# Substitutions in an antibody Fv against a DUF2007 protein

The starting design is an antibody Fv modelled against a DUF2007 domain-containing protein from Rhodospirillales, mainly along one helix.

Target sequence: MKELLRTTDPVRLSWLLALLTDAGIEGIVLDTHTSILEGSIGAIPRRLMVAEEDHAAACRLLRDAGEELGA

Starting design: VH: QVQLVQSGAEVKKPGSSVKVSCKASGGSISNDIISWVRQAPGQGLEWMGWIRLSRRRINYAQKFQGRVIITADESSNTAYMELNSLKSEDTAVYYCAKMTFYLEEVEGKIVLGISEIWGQGTMVTVSS VL: DIVLTQTPLSLPVSLGDQASISCRSSQSLLSKNGDNRIHWYLQKPGQSPKLLIYKVSNRASGVPDRFSGSGSGTDFTLKISRVEAEDLGVYFCSQFRISRGSTFGAGTKLELK

In silico complex, binder last:
């Protein structure tokens, strides 16, 4: 699995997951419990993950839908 | 408890236009999809298009491309559908529906949930 | 475009009967994550449609457990274990994709016989 983005906004995350699902791309959401194991409660936002082979297509899909994935 | 309230019934002549409003109360719709669906008398449901208010994204059904204009005003929490060049076969009840995507936890997994709310419908009659 | 074919178009029942409604899709609705994006609506006379079941088998809020959905891929079924008078009306299956919008079946009228 490879990370597409991180966000603390659950509305944005649900929308991004809906876009991926619409395109037949499996998206996995990792919750904030990972941040506790790293010693930072609530410091790490939820992560939207895809299979490595889907990552390029997922990035393209999200950009075409007007989403920003980074600087 | 979001509710969608649509504008009242309209009687129109062929060749004219109609603009139906869909106002949300009890909550914001800025992060939602508002879909427009019509139903001719005794017929099934026909999707016309949707808008996502926060991203200004619009998707029209091919059948209505060029005749339908879907807009929204986030400040008034209202979506609009305008249908131009009306014909008698455009006589129908026009519905707006709000679709909300949210994350839910099911059996320890974070998955996509869906919620949907419909307006009461707006009868548009096109006759000479 | 995806075509949804419902059978039967009319389903006469007695109260207390089990009812079963079929929806067949022209294309598979199964996504890679195992989701099938088929939904069921009930439209009672003079009312707007109401969501009953989303993603095959998930009951919407306030929907009684006598309603159940099943299926995968191209074939889906809505079942009502014991029909009550409030269940009468027209049932639609539907699919929704953000890029393609919604498609609806022609409907199944559940009516007393």
């Amino acid at each position: 699995m490879k990370e597409l983005l991180r966000t603390t906004d659950p509305v944005r995350l649900s929308w991004l997951l809906a876009l991926l699902t619409d395109a037949g791309i499996e998206g996995i959401v990792l919750d904030t419990h990972t941040s506790i194991l790293e010693g930072s409660i609530g410091a790490i936002p939820r992560r939207l993950m895809v299979a490595e082979e889907d990552h390029a297509a997922a990035c393209r899909l999200l950009r075409d839908a007007g989403e920003e994935l980074g600087a | 408890q979001v509710q969608l309230v649509q504008s009242g019934a309209e009687v129109k002549k062929p060749g004219s236009s109609v603009k139906v409003s869909c106002k949300a109360s009890g909550g914001s719709i800025s992060n939602d999809i508002i879909s427009w669906v019509r139903q001719a008398p005794g017929q099934g449901l026909e999707w016309m298009g949707w808008i996502r208010l926060s991203r200004r994204r619009i998707n029209y059904a091919q059948k209505f491309q060029g005749r339908v204009i879907i807009t929204a005003d986030e400040s008034s929490n209202t979506a609009y559908m305008e249908l131009n060049s009306l014909k008698s076969e455009d006589t129908a009840v026009y519905y707006c529906a709000k679709m909300t995507f949210y994350l839910e936890e099911v059996e320890g997994k974070i998955v996509l949930g869906i919620s949907e709310i419909w307006g009461q419908g707006t009868m548009v009659t096109v006759s000479s | 475009d995806i075509v949804l074919t419902q059978t039967p178009l009319s389903l006469p029942v007695s109260l207390g009967d089990q009812a079963s409604i079929s929806c067949r899709s022209s294309q598979s609705l199964l996504s890679k994550n195992g989701d099938n994006r088929i939904h069921w609506y009930l439209q009672k006379p003079g009312q707007s449609p109401k969501l009953l079941i989303y993603k095959v088998s998930n009951r919407a809020s306030g929907v009684p457990d006598r309603f159940s959905g099943s299926g995968s891929g191209t074939d889906f079924t809505l079942k009502i274990s014991r029909v009550e008078a409030e269940d009468l009306g027209v049932y639609f299956c539907s699919q929704f994709r953000i890029s393609r919008g919604s498609t609806f079946g022609a409907g199944t009228k559940l009516e007393l016989k």

H: and L: mark the binder's heavy and light chains, and target residues have no prefix. Numbering is sequential along each chain.

H:F101, H:L103 and H:L112 in CDR-H3 cover the helix between L13 and A18. L:I98 lies against W15, A18, L19 and D22, while L:R37 and L:S99 make polar contacts with D22. All structures and binding effects here are computed and would need confirming by experiment.

## Trial 1: H:Y102->E/L:I98->R

Q: What follows from putting charges in both CDR3 loops?

A: Computed binding goes down, and the variant has no reliable placement. H:Y102 only grazes S14, whereas L:I98 occupies a largely nonpolar patch. Arginine may suit that patch poorly, though either substitution could be responsible.

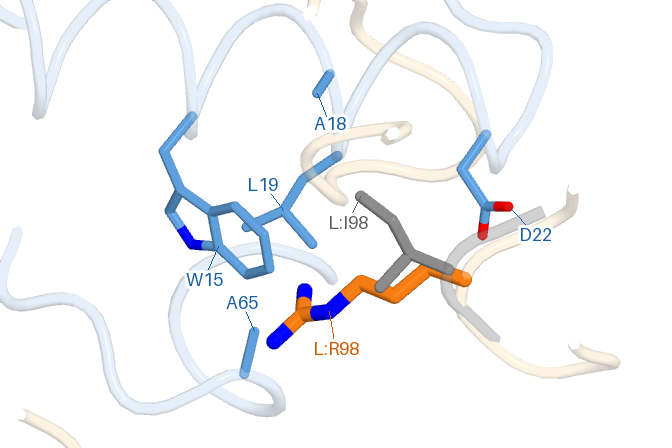
L:I98->R is overlaid on the earlier pose near W15, A18, L19 and D22, with the old side chain gray, the new one orange and target residues blue. Throughout, dashed lines are the polar contacts of just the one model drawn; the text goes by what most predictions agree on, which may be fewer bonds.

## Trial 2: L:K32->S/L:I98->Y

Q: How does tyrosine at L:98 fare alongside serine at L:32?

A: The modelled interaction gets weaker. L:K32 originally rests against G24, and the new arrangement is uncertain. A tyrosine ring may be too bulky for the isoleucine's site, but its effect is not isolated.

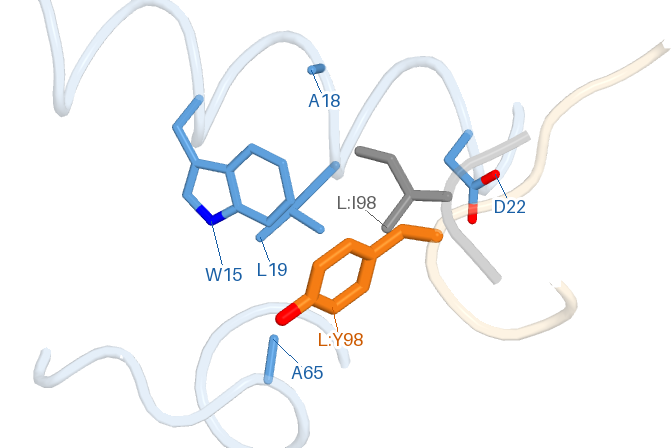
L:I98->Y is shown with W15, A18, L19 and D22.

## Trial 3: L:S31->D

Q: What does an acidic side chain do at the interface's edge?

A: It is predicted to be helpful, and this variant becomes the running best. Serine and aspartate both merely brush T21, so the contacts do not explain the gain.

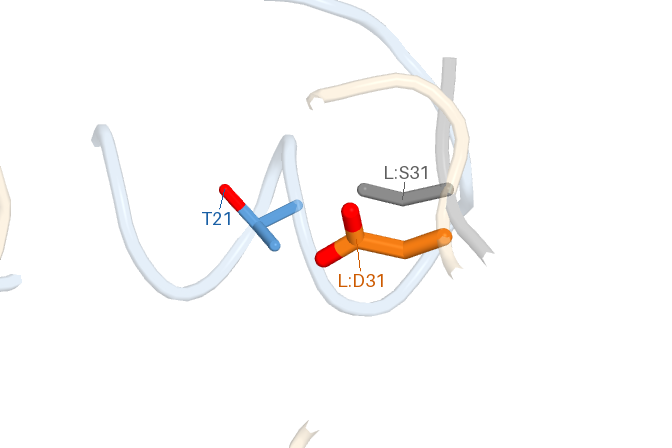
L:S31->D appears beside T21.

## Trial 4: H:L103->G

Q: What happens when this CDR-H3 side chain is removed?

A: Computed binding drops sharply. The leucine nestles against L13 and S14, and the glycine variant cannot be placed with confidence. Lost hydrophobic packing and a looser loop are plausible causes.

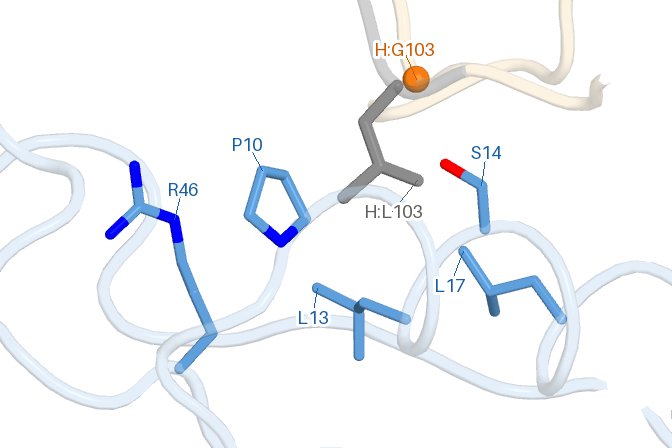
H:L103->G is shown with P10, L13, S14 and L17.

## Trial 5: H:I110->T/H:S115->K

Q: How does a more polar CDR-H3 compare?

A: The pair is predicted to stabilize the complex and is carried forward. H:I110 touches V29 and R46, and threonine keeps the V29 contact. Neither residue at H:115 engages the target steadily. A small polar group may suit this strand surface, but the credit cannot be divided.

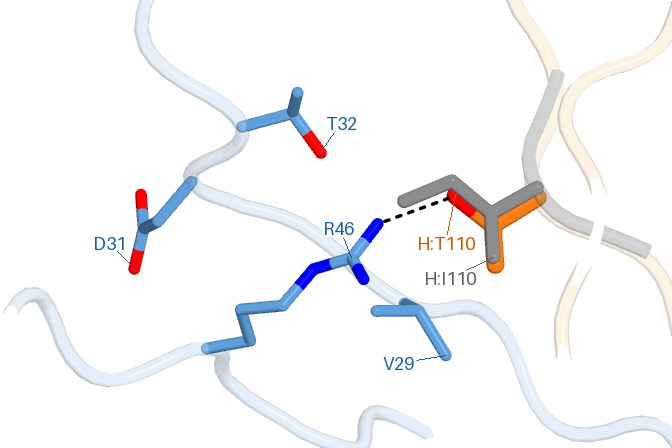
H:I110->T appears with V29, D31, T32 and R46.

## Trial 6: L:S99->A

Q: Does this serine's hydroxyl matter?

A: Its removal is predicted to be harmless, though the running best keeps serine. Alanine loses the side-chain hydrogen bond to D22 but retains the backbone one, suggesting that the hydroxyl is dispensable. A salt bridge from L:K32 to D54 also disappears.

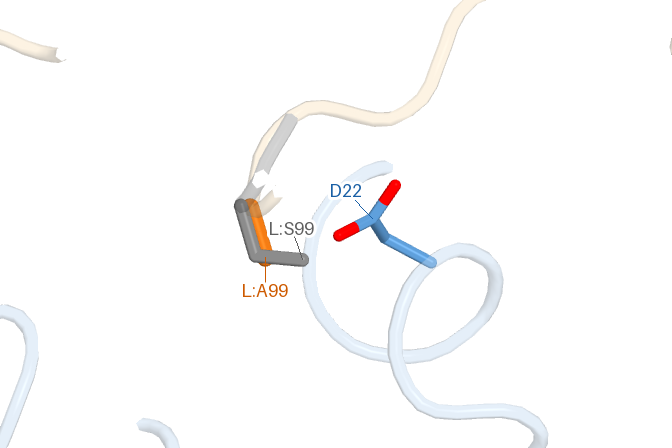
L:S99->A is shown beside D22.

## Trial 7: H:F101->E/H:T110->M

Q: What do glutamate and methionine bring to CDR-H3?

A: The modelled interaction gets much weaker, with no dependable pose. H:F101 covers S14, W15 and A18, and its backbone hydrogen-bonds to S14. Burying a charge there is probably costly, although methionine may also disturb the contact with V29.

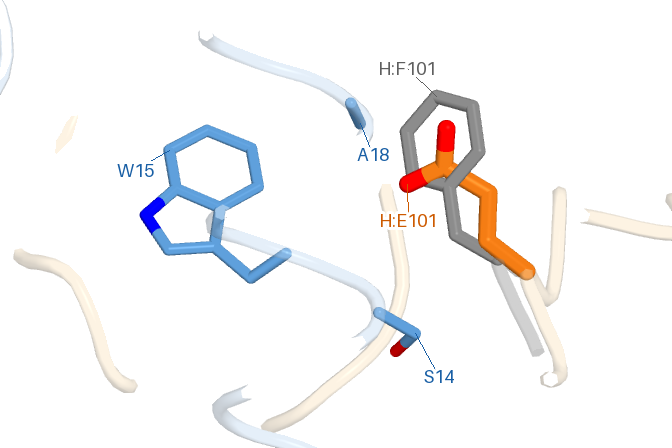
H:F101->E appears with S14, W15 and A18.

## Trial 8: H:E105->Y

Q: What comes of trading this acid for an aromatic ring?

A: The substitution is predicted to be harmful. H:E105 forms a salt bridge with R46, while tyrosine finds no lasting partner. Losing that charge pair likely matters, and the L:K32 bridge to D54 goes too.

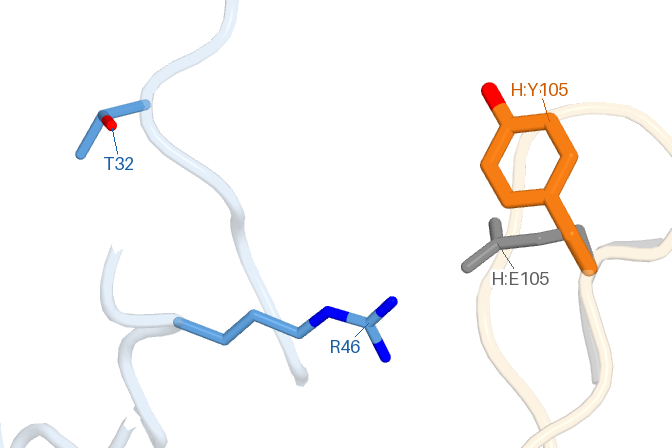
H:E105->Y is shown with T32 and R46.

## Trial 9: H:R55->Y/L:N33->S

Q: How does the complex respond to tyrosine in CDR-H2 and serine in CDR-L1?

A: Computed binding holds steady, so the running best stands. H:R55 contacts G66 and forms a salt bridge with E67, but sits near the positive R12. Tyrosine avoids that repulsion, lies against W15 and hydrogen-bonds to E67. At L:33, packing against E26 fades to glancing contacts. Gains and losses may cancel.

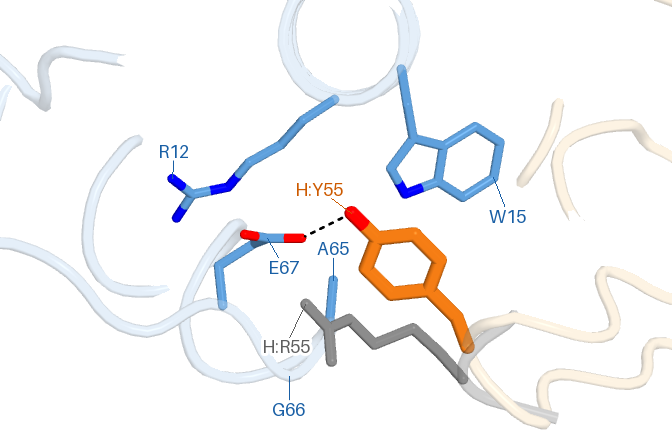
H:R55->Y appears with R12, W15, G66 and E67.

## Trial 10: H:R52->G/H:T110->V

Q: What if H:52 loses its side chain and H:110 swaps a hydroxyl for a methyl?

A: Together they are predicted to destabilize the complex. Glycine gives up the arginine's contact with W15, while valine keeps V29 and adds T32. Either a more flexible CDR-H2 or the missing hydroxyl could account for the decline.

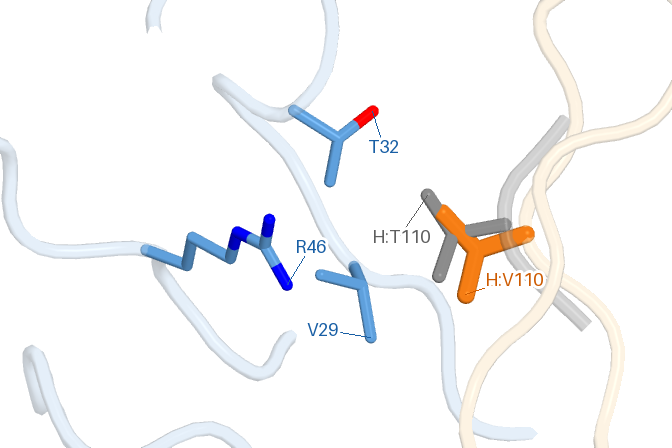
H:T110->V is shown with V29, T32 and R46.

## Trial 11: L:R97->I

Q: How does a hydrophobic residue fare at this CDR-L3 position?

A: Computed binding falls steeply. Arginine only skims D22, whereas isoleucine presses against it. Replacing a positive charge with a nonpolar group beside a carboxylate may be unfavorable, though the contacts alone do not explain so large a loss.

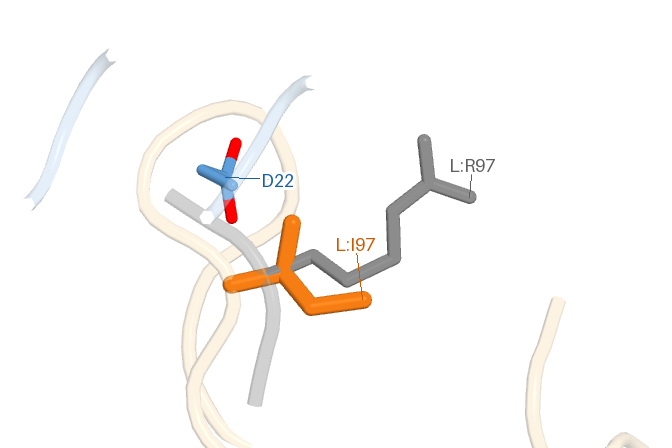
L:R97->I appears beside D22.

## Trial 12: H:R57->K/H:L112->R/L:D31->Q/L:N33->G

Q: What is the combined effect across these three loops?

A: The set is predicted to be very harmful, and its binding geometry is unresolved. Beforehand, H:R57 meets A65, L:D31 grazes T21 and L:N33 meets E26. The likeliest culprit is arginine replacing H:L112, which fits against S14, L17 and A18, but the others may contribute.

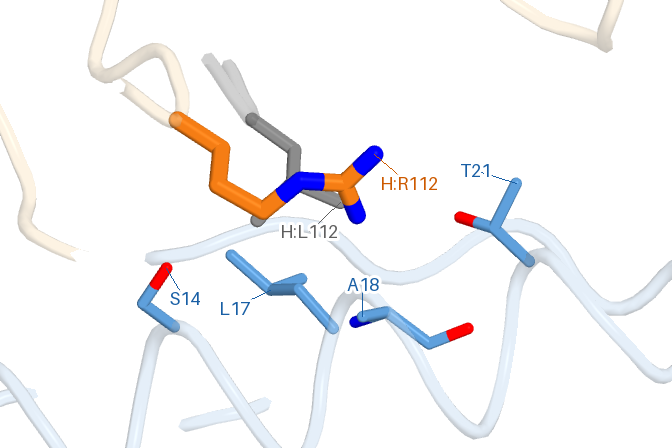
H:L112->R is shown with S14, L17, A18 and T21.

## Trial 13: H:I33->T/L:S99->N

Q: What do threonine in CDR-H1 and asparagine in CDR-L3 do?

A: They weaken the modelled interaction. H:33 still touches W15, but asparagine loses the serine's backbone and side-chain hydrogen bonds to D22, and L:I98 stops packing against D22. New polar contacts from H:N31 and H:R52 apparently fail to compensate. Since alanine is tolerated at L:99, the larger asparagine may displace the loop, though H:T33 could share the blame.

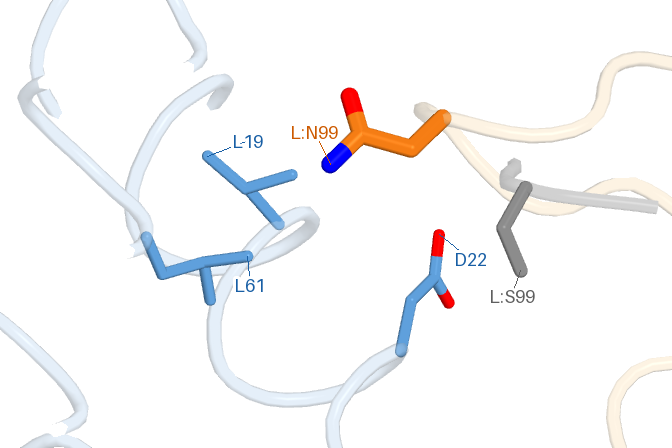
L:S99->N appears with L19, D22 and L61.

## Trial 14: H:R52->N/H:K109->G

Q: What follows from removing two positive charges from the heavy chain?

A: Computed binding goes up, and both substitutions join the running best. Asparagine touches W15 more lightly than arginine does, while glycine brushes I28, V29 and L30, where lysine has no steady contact. H:R55 shifts from G66 to W15, and H:L103 reaches P10. The loops may settle better, through either substitution or both.

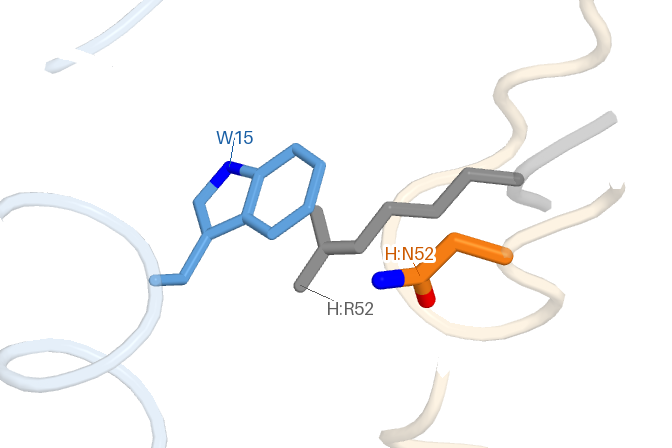
H:R52->N is shown beside W15.

## Trial 15: H:R57->L/L:L29->V/L:D35->S/L:R100->E

Q: How does leucine in CDR-H2 fare with three light-chain substitutions?

A: The modelled interaction gets stronger, and all four are kept. Leucine takes over the arginine's contact with W15, plausibly as a better match for the ring. The light-chain positions have no stable target contacts before or after, but may act indirectly: L:R37 gains packing against T21 and D22, while H:L112 leaves S14. No single cause can be assigned.

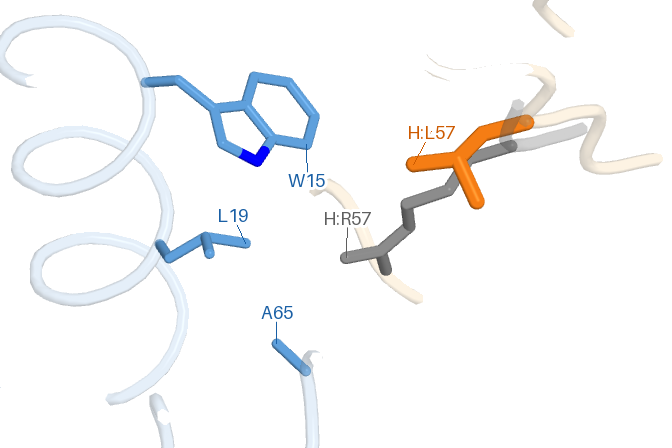
H:R57->L appears with W15, L19 and A65.

## Trial 16: L:D31->N

Q: Does the charge at L:31 matter?

A: Computed binding is essentially unchanged, and aspartate stays. Asparagine loses the aspartate's contact with G24, and L:R37 lets go of T21. The negative charge therefore seems unnecessary in this background.

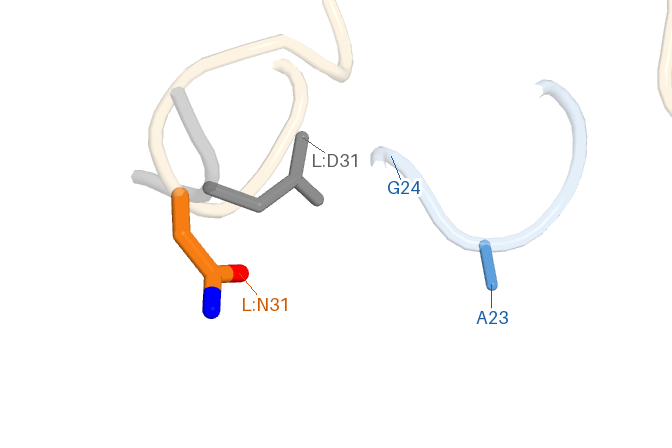
L:D31->N is shown with A23 and G24.

## The final design

The overall best comes from trial 15: VH: QVQLVQSGAEVKKPGSSVKVSCKASGGSISNDIISWVRQAPGQGLEWMGWINLSRRLINYAQKFQGRVIITADESSNTAYMELNSLKSEDTAVYYCAKMTFYLEEVEGGTVLGIKEIWGQGTMVTVSS VL: DIVLTQTPLSLPVSLGDQASISCRSSQSVLDKNGSNRIHWYLQKPGQSPKLLIYKVSNRASGVPDRFSGSGSGTDFTLKISRVEAEDLGVYFCSQFRISEGSTFGAGTKLELK

It carries H:R52->N/H:R57->L/H:K109->G/H:I110->T/H:S115->K and L:L29->V/L:S31->D/L:D35->S/L:R100->E. Its predicted binding is far stronger than the starting design's, and its interface is modelled with confidence.

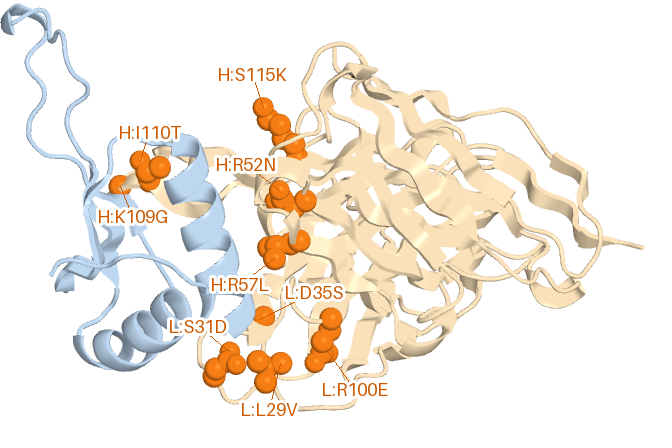
The final complex shows the target in pale blue, the binder in pale orange and side chains that differ from the start as orange spheres.

## What this target wants

The predictions favor hydrophobic cover along the target helix: an aromatic ring at H:101 and aliphatic side chains at H:103, H:112 and L:98. Of these, only H:103 is tested alone. Around that core, they favor glutamate at H:105 opposite R46, arginine at L:97 beside D22, and a small residue at L:99. Threonine appears to suit H:110, where in the final model it pairs with the backbone of V29 and hydrogen-bonds to R46.

They argue against putting charges or glycine into the hydrophobic core, enlarging L:98 or L:99, and removing the charged partners of R46 and D22. Predicted gains come from substitutions around the core that leave its residues in place.